The target is Immunity protein 8 from Amycolatopsis, or possibly one domain of it: MKPKVRYFDAVDADLDDFSPEDPEDFWVPIQVIVGPADDAKAEELIQFTVCTPKALQAAVAREGFLMGRSLVIVDSADMVRIKEFITTEIEKIEAPTYAGVGVQLAWLGNFEFEDNAIS

The starting design is a 70-residue minibinder: PDFEAIFRRFERIIERGANGELSFEELKKAYREVIRDKVEYGHLSPEIKRRFREILIALRPVTREAARRQ

Co-folded model of the target and the binder:
């Protein structure tokens, strides 16, 4: 069974016109809707944080430590390429069951609203 | 599309969710529907984009609270 990426969105940015003031310094949470390739009605919401090395350095300086899960670290503000990368990484997942796909998705990104319910 | 009707529907969902009248699954589905509507209408004015953003910001904590309660 395989996942399909359906939608990308960001609350704090316009992904259709992504023009950060500094293309080498941004930190953007992105929400991705995915579901089974063979069932268009089933959907899950996965979040990634797309950031540049400069923005990551600033975040570490503020927080002291970061676990680094669900980060997509990029060297450019090319949102088309960023979406293509995330799509490729998600859609190469394959498992015998969709629950197994979900386990692999949890390695890549953060299931929105469910991060403490699984453990 | 009638965006005011769409926004009024989502605002009612936020209100009902805040009052504990909707399940976690119903609120998650509503959150995804906001995203779907925002993305599928491909020529949104800045005002309409701002309204969708406000709905997502308001709906997120309501949905998180419902997750804790289940």
């Amino acid at each position: 069974m395989k996942p399909k990426v359906r939608y990308f969105d960001a609350v704090d940015a316009d992904l259709d016109d992504f023009s950060p003031e500094d293309p080498e310094d941004f930190w953007v949470p992105i929400q991705v809707i995915v579901g089974p390739a063979d069932d268009a009605k089933a959907e899950e919401l996965i979040q990634f944080t797309v950031c540049t090395p400069k923005a990551l350095q600033a975040a570490v300086a503020r927080e002291g430590f970061l676990m680094g899960r669900s980060l997509v670290i990029v060297d450019s503000a090319d949102m088309v390429r960023i979406k293509e990368f995330i799509t490729t990484e998600i859609e190469k997942i394959e498992a015998p069951t969709y629950a197994g796909v979900g386990v692999q998705l949890a390695w890549l990104g953060n299931f929105e609203f469910e991060d403490n319910a699984i453990s | 599309p009638d965006f005011e009707a769409i926004f009024r529907r989502f605002e009612r969902i936020i209100e009902r969710g805040a009052n504990g009248e909707l399940s976690f699954e119903e609120l998650k589905k509503a959150y995804r529907e906001v995203i779907r509507d925002k993305v599928e209408y491909g020529h949104l004015s800045p005002e309409i984009k701002r309204r969708f953003r406000e709905i997502l910001i308001a709906l997120r904590p309501v949905t998180r609270e419902a997750a804790r309660r289940q």

The site spans strands and loops of the target. The binder's helix 2 lies across the target's strand residues Y7, D9, Q31, I33 and L45, and helix 3 runs past loop residue V11. Both helices meet the target's F113, and acidic target residues such as D12, D14, E43, E112 and E114 face lysines and arginines on the binder.

Every structure and outcome here is computed, with no assay behind it. Each mutant is compared with the template, meaning the best design so far, and all replacements are in the binder.

Q: T63, on helix 3, rests against the target's F113. What does T63→F do?

A: It is predicted to impair binding. The new ring touches the target's F111 as well as F113, but binder Y31 loses its hydrogen bond and packing with target Q31. The extra bulk probably disturbs the neighbouring fit.

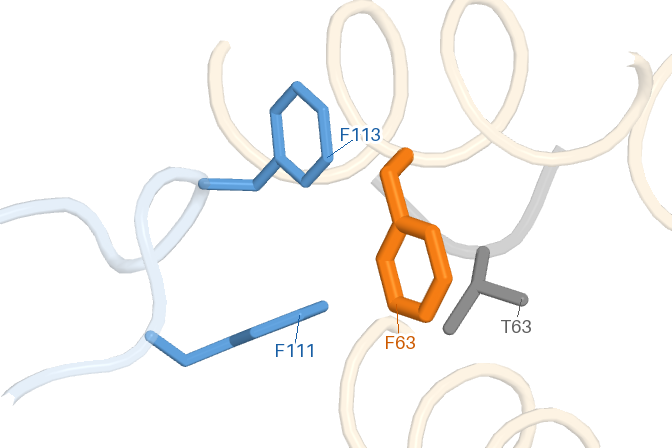
T63→F near target F111 and F113, with the old side chain gray, the new one orange and target residues blue. The close-ups each come from a single predicted structure, whose polar contacts are dashed; some don't hold up in repeat predictions, and the text doesn't count them.

Q: I35, on helix 2, lies on the target's D9, Q31 and I33. What happens with I35→V?

A: Predicted binding is weaker. Valine still meets target D9 and I33 but no longer reaches Q31. Being one carbon shorter, it probably fills this spot less well.

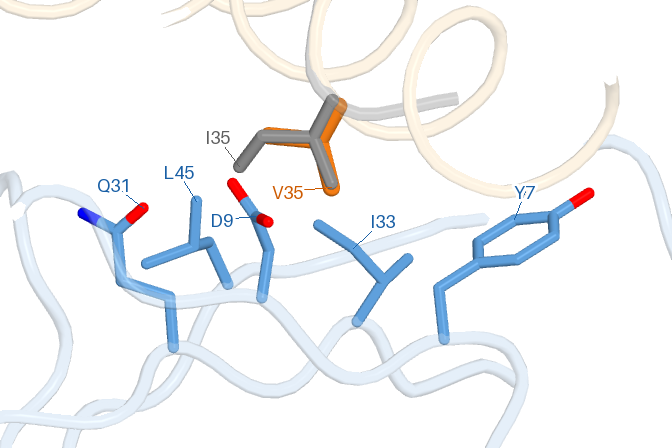
I35→V among target Y7, D9, Q31, I33 and L45.

Q: Binder V39 touches target Y7, L56 touches target V11, and R64 pairs with target E112 while lying on F113. How does V39→S + L56→Y + R64→M fare?

A: The set is predicted to weaken binding greatly. S39 gains a hydrogen bond to the target's F8 backbone and Y56 gains one to its D9. However, M64 cannot keep the salt bridge, and binder R53 and I57 stop packing on target V11. The new bonds may not repay those losses, though no single replacement can be blamed.

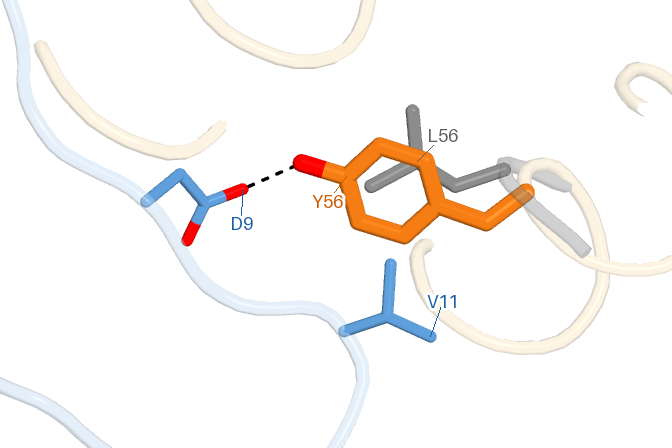
L56→Y beside target D9 and V11.

Q: Y31, on helix 2, hydrogen-bonds to the target's Q31 and packs there and on L45 and F113. Binder P1, A58 and P61 make no steady contact. What about P1→Q + Y31→F + A58→E + P61→D?

A: Predicted binding is far weaker, and the binder cannot be placed reliably. Phenylalanine lacks tyrosine's hydrogen-bonding hydroxyl, and the added acids may suit an acidic target poorly. Either could contribute.

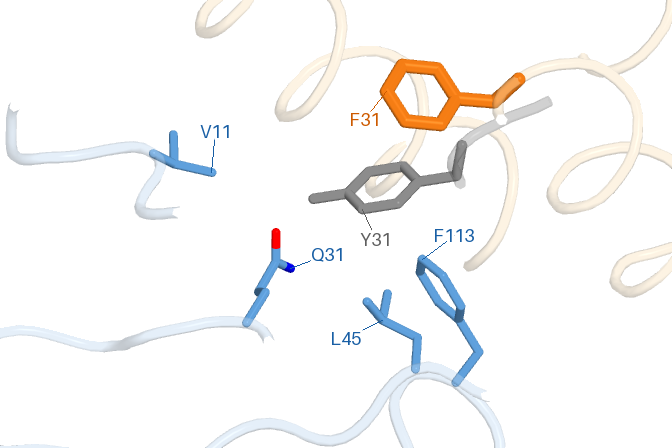
Y31→F, laid onto the template's pose, with target V11, Q31, L45 and F113.

Q: On helix 2, F24 leans on the target's F113, while R36 and V39 lean on its Y7. What comes of F24→R + R36→F + V39→K?

A: Together they are predicted to impair binding severely. R24 trades its ring contact for a salt bridge with target E114, F36 finds no steady partner, and K39 keeps target Y7 while bonding to the F8 backbone. Binder R32, I35 and K38 each lose some packing, suggesting that the helix sits less snugly.

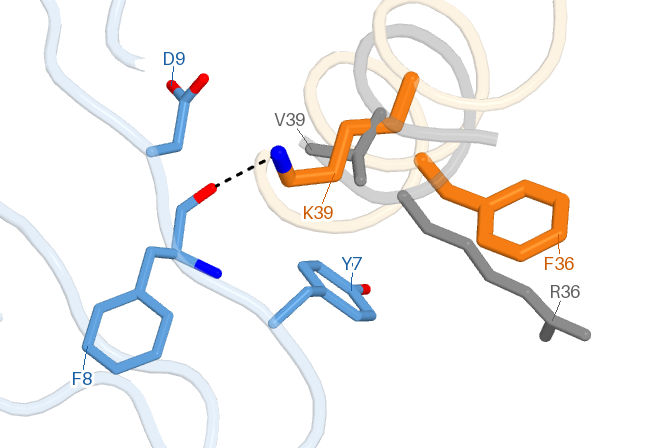
V39→K and R36→F near target Y7, F8 and D9.

Q: Binder R32 lies on target I33 and forms a salt bridge with E43; binder F24 and I35 sit on target F113 and the strands, respectively. How about F24→Y + R32→K + I35→V?

A: Predicted binding is much weaker. Y24 adds contact with target D115, but K32 swaps the salt bridge for a backbone hydrogen bond, V35 again misses target Q31, and binder E40 leaves target Y7. I35→V is unfavorable alone, and the other replacements probably add to the cost.

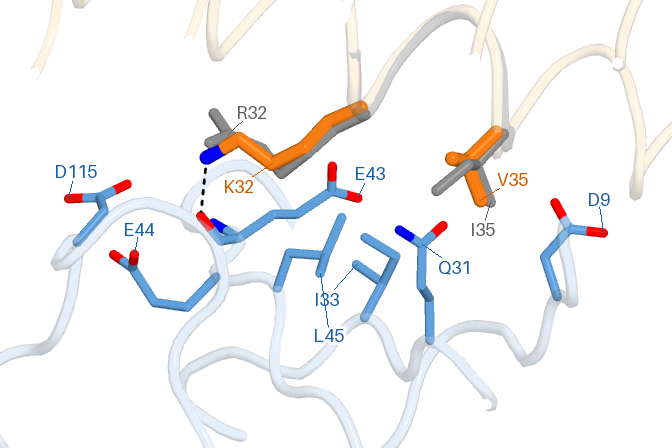
R32→K and I35→V with target D9, Q31, I33, E43, E44, L45 and D115.

Q: K28, on helix 2, lies against the target's F113 and forms a salt bridge with its E114. What does K28→A do?

A: It is predicted to improve binding, and this mutant becomes the template. Alanine only grazes target F113 and the salt bridge is gone, so the contacts do not explain the gain. Perhaps a small, helix-favoring residue suits this spot better than a long, flexible one.

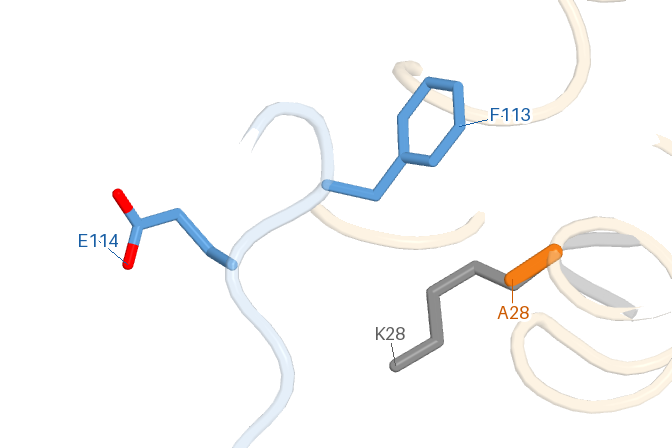
K28→A beside target F113 and E114.

Q: In this template, binder F24 touches target F113 and D115, I35 lies on the strands, R60 bonds to target Q47 and E112, and T63 touches target F113. What follows from F24→H + I35→H + R60→L + T63→W?

A: The combination is predicted to weaken binding sharply. The binder shifts, with H35 hydrogen-bonding to target D9, W63 reaching target L45, and L60 losing the arginine's polar contacts. Binder Y31 leaves target Q31 and F113. As with T63→F, a large ring at 63 accompanies a disturbed Y31, although here it is not isolated.

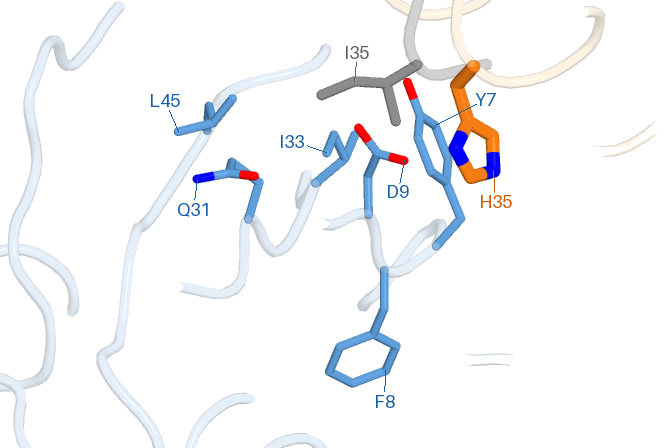
I35→H among target Y7, F8, D9, Q31, I33 and L45.

Q: Binder R36 and E40 both meet target Y7, E40 through a hydrogen bond. Binder L56 sits on target V11, and F24 on target F113 and D115. Where does F24→Y + R36→S + E40→L + L56→F lead?

A: Predicted binding is far weaker, with no dependable placement of the binder. Removing partners of target Y7 while crowding V11 might be responsible, but there are no reliable contacts to check.

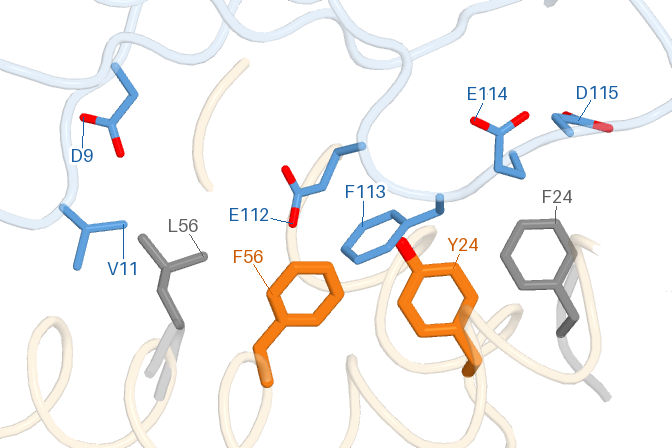
L56→F and F24→Y, laid onto the template's pose, with target D9, V11 and E112 to D115.

Q: R64, on helix 3, makes a salt bridge with the target's E112 and lies on its F113. What is the effect of R64→Y?

A: This replacement is predicted to impair binding. Tyrosine covers target F113, D115 and N116, but neither it nor binder R60 pairs with target E112, which binder R32 picks up instead. In this template, the wider packing apparently fails to offset the rearranged charge pairs.

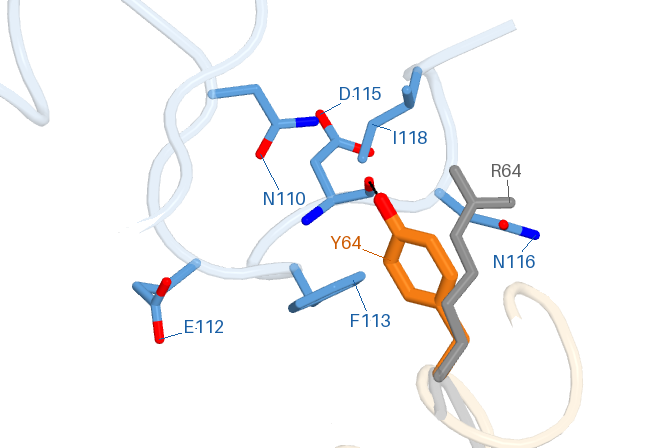
R64→Y with target N110, E112, F113, D115, N116 and I118.

Q: A67, near the end of helix 3, just brushes the target's F113. What does A67→R do?

A: Predicted binding is essentially unchanged, so the template stays. Arginine packs on target F113 and E114 and hydrogen-bonds to the F113 backbone. The cost of ordering a long side chain may cancel what these contacts offer.

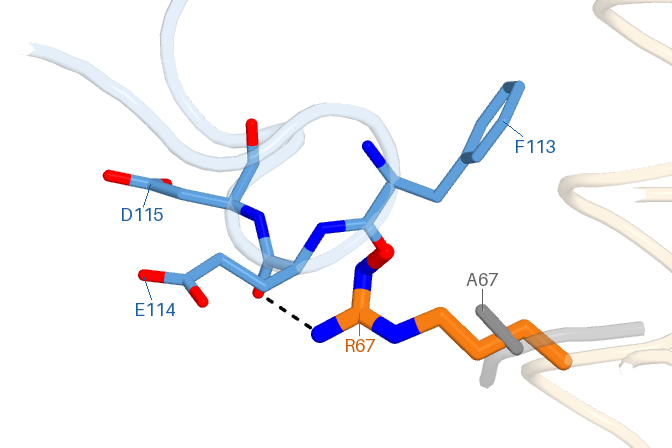
A67→R beside target F113, E114 and D115.

Q: Binder G20, in a loop, has no steady contact, R60 bonds to target Q47 and E112, and A67 brushes target F113. How does G20→E + R60→Q + A67→R turn out?

A: It is predicted to weaken binding greatly, and no trustworthy complex emerges. Since A67→R alone is neutral, suspicion falls on losing the charge at 60 or a glycine that may help the loop turn.

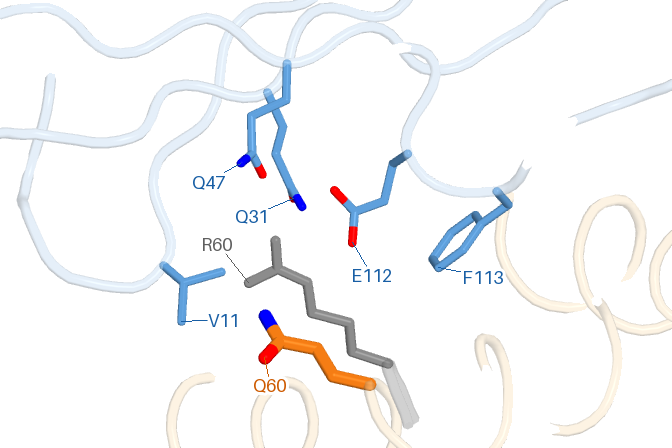
R60→Q, laid onto the template's pose, with target V11, Q31, Q47, E112 and F113.

Q: Binder F24 meets target F113 and D115, I35 meets target D9, Q31 and I33, and R60 meets target Q47 and E112. What about F24→M + I35→L + R60→K?

A: Predicted binding is much weaker, and the binder's position is uncertain. Each replacement keeps its residue's greasy or basic character, so shape may matter as much as chemical class at one or more of these positions.

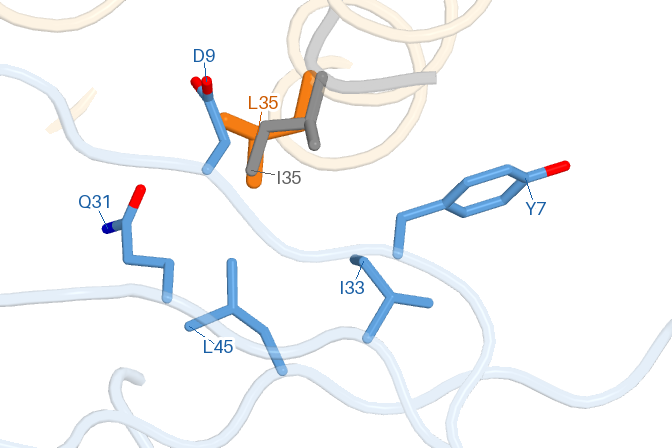
I35→L with target Y7, D9, Q31, I33 and L45.

Q: Binder T63, R64 and A67 all border the target's F113, with R64 also paired to its E112. What happens with T63→V + R64→Y + A67→R?

A: The trio is predicted to strengthen binding and becomes the template. V63 stays on target F113, Y64 covers F113, D115 and N116 and bonds to the D115 backbone, and R67 bonds to the F113 backbone. Binder R32 loses its salt bridge with target E43.

Alone, R64→Y is unfavorable and A67→R neutral. Valine, similar in size to threonine but nonpolar, may help them settle around the target's ring. It is never tried alone, so the credit belongs to the combination.

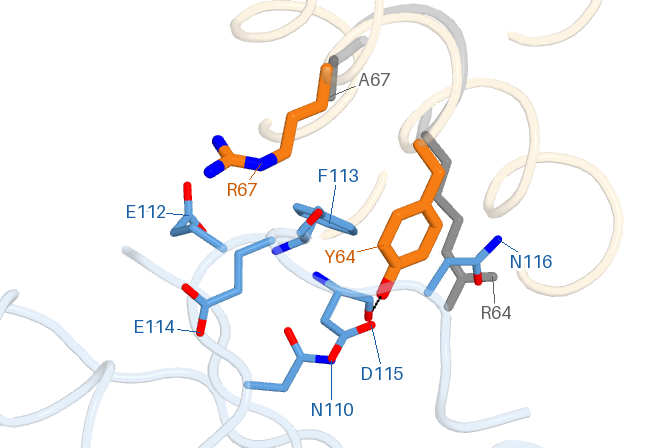
R64→Y and A67→R with target N110 and E112 to N116.

Q: Binder A28 now packs on target F113, Y31 and I35 lie on the strands around target Q31, and Y64 covers target F113, D115 and N116. How does A28→L + Y31→T + I35→G + Y64→W fare?

A: Predicted binding is far weaker, without a credible docked arrangement. Threonine and glycine strip much of the packing surface from helix 2, a plausible cause, though larger residues at 28 and 64 could also interfere.

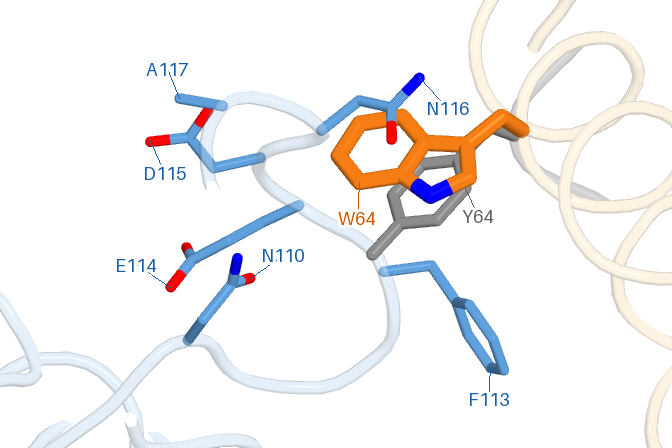
Y64→W, laid onto the template's pose, with target N110 and F113 to A117.

Q: Binder I6 on helix 1, S23 in a loop, E33 on helix 2 and A58 on helix 3 have no steady target contact. What does I6→K + S23→T + E33→D + A58→R do?

A: The set is predicted to improve binding and is carried forward as the template. Only D33 approaches the target, sitting near the like-charged E43. Binder R32 regains its salt bridge with target E43, and R67 adds a bond to the target's E112 backbone. The new residues' own contacts do not explain the result, but added positive charge may suit this acidic target.

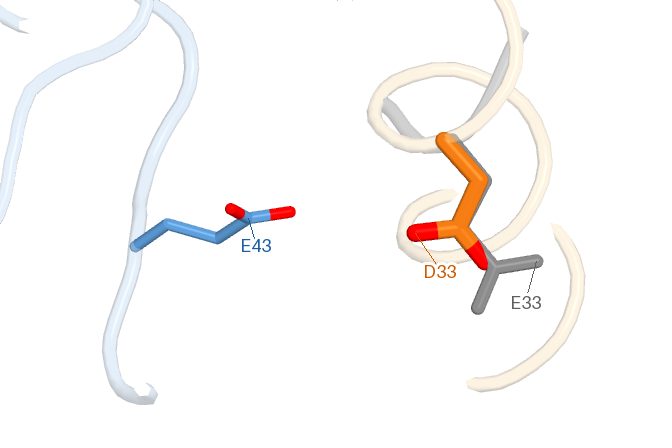
E33→D near target E43.

Q: Binder I57 rests on target V11, R60 now only grazes target S119, V63 touches target F113, and Y64 packs on that loop and bonds to its D115 backbone. What comes of I57→A + R60→Q + V63→T + Y64→F?

A: These replacements are predicted to impair binding severely. A57 hardly reaches target V11, Q60 makes only glancing contacts, and F64 keeps its packing but loses the hydrogen bond. Binder R32 and R53 also lose bonds to target E43 and V11, respectively. Several losses probably add up.

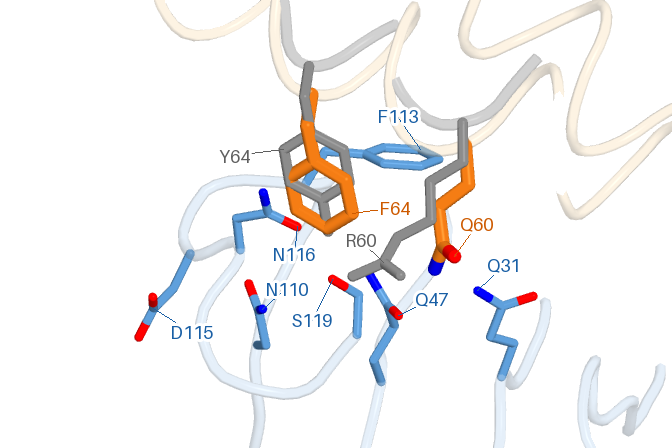
Y64→F and R60→Q with target Q31, Q47, N110, F113, D115, N116 and S119.

The best design overall carries I6→K + S23→T + K28→A + E33→D + A58→R + T63→V + R64→Y + A67→R. Its modelled interface is confident, and its predicted binding is far stronger than that of the starting design.

Its sequence is: PDFEAKFRRFERIIERGANGELTFEELAKAYRDVIRDKVEYGHLSPEIKRRFREILIRLRPVVYEARRRQ

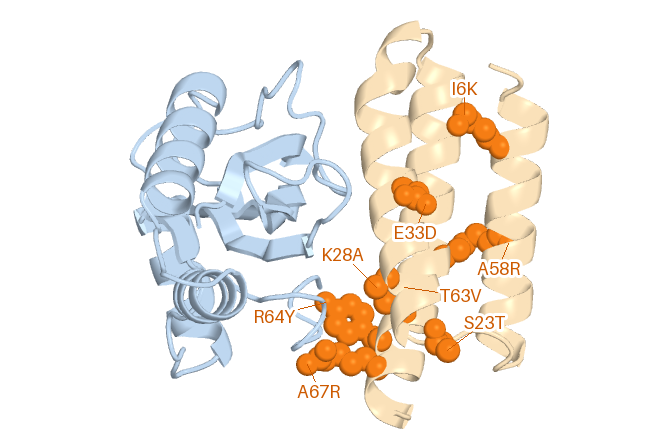
The whole final complex, with the target pale blue, the binder pale orange and side chains that differ from the start as orange spheres.

For this target, the predictions favor surrounding its F113 with binder F24, Y31, a small residue at 28, and V63, Y64 and R67 together, the last two also bonding to the loop's backbone. On the target's strands, they favor tyrosine at binder position 31 bonding to Q31, isoleucine at 35 covering Q31 and I33, and R36 and V39 against Y7. Binder L56 and I57 supply aliphatic cover for target V11, while basic R32, K38 and K49 meet target E43, D9 and D14.

The predictions disfavor large rings at binder position 63, a shorter side chain at 35, and tyrosine at 64 on its own. Every mutant altering F24, Y31, L56 or R60 has far weaker predicted binding, but each carries other replacements too, so keeping these residues is a precaution. Extra contacts and salt bridges are not enough in themselves: the favored designs add to the interface while keeping binder Y31 and I35 seated on the target's strands.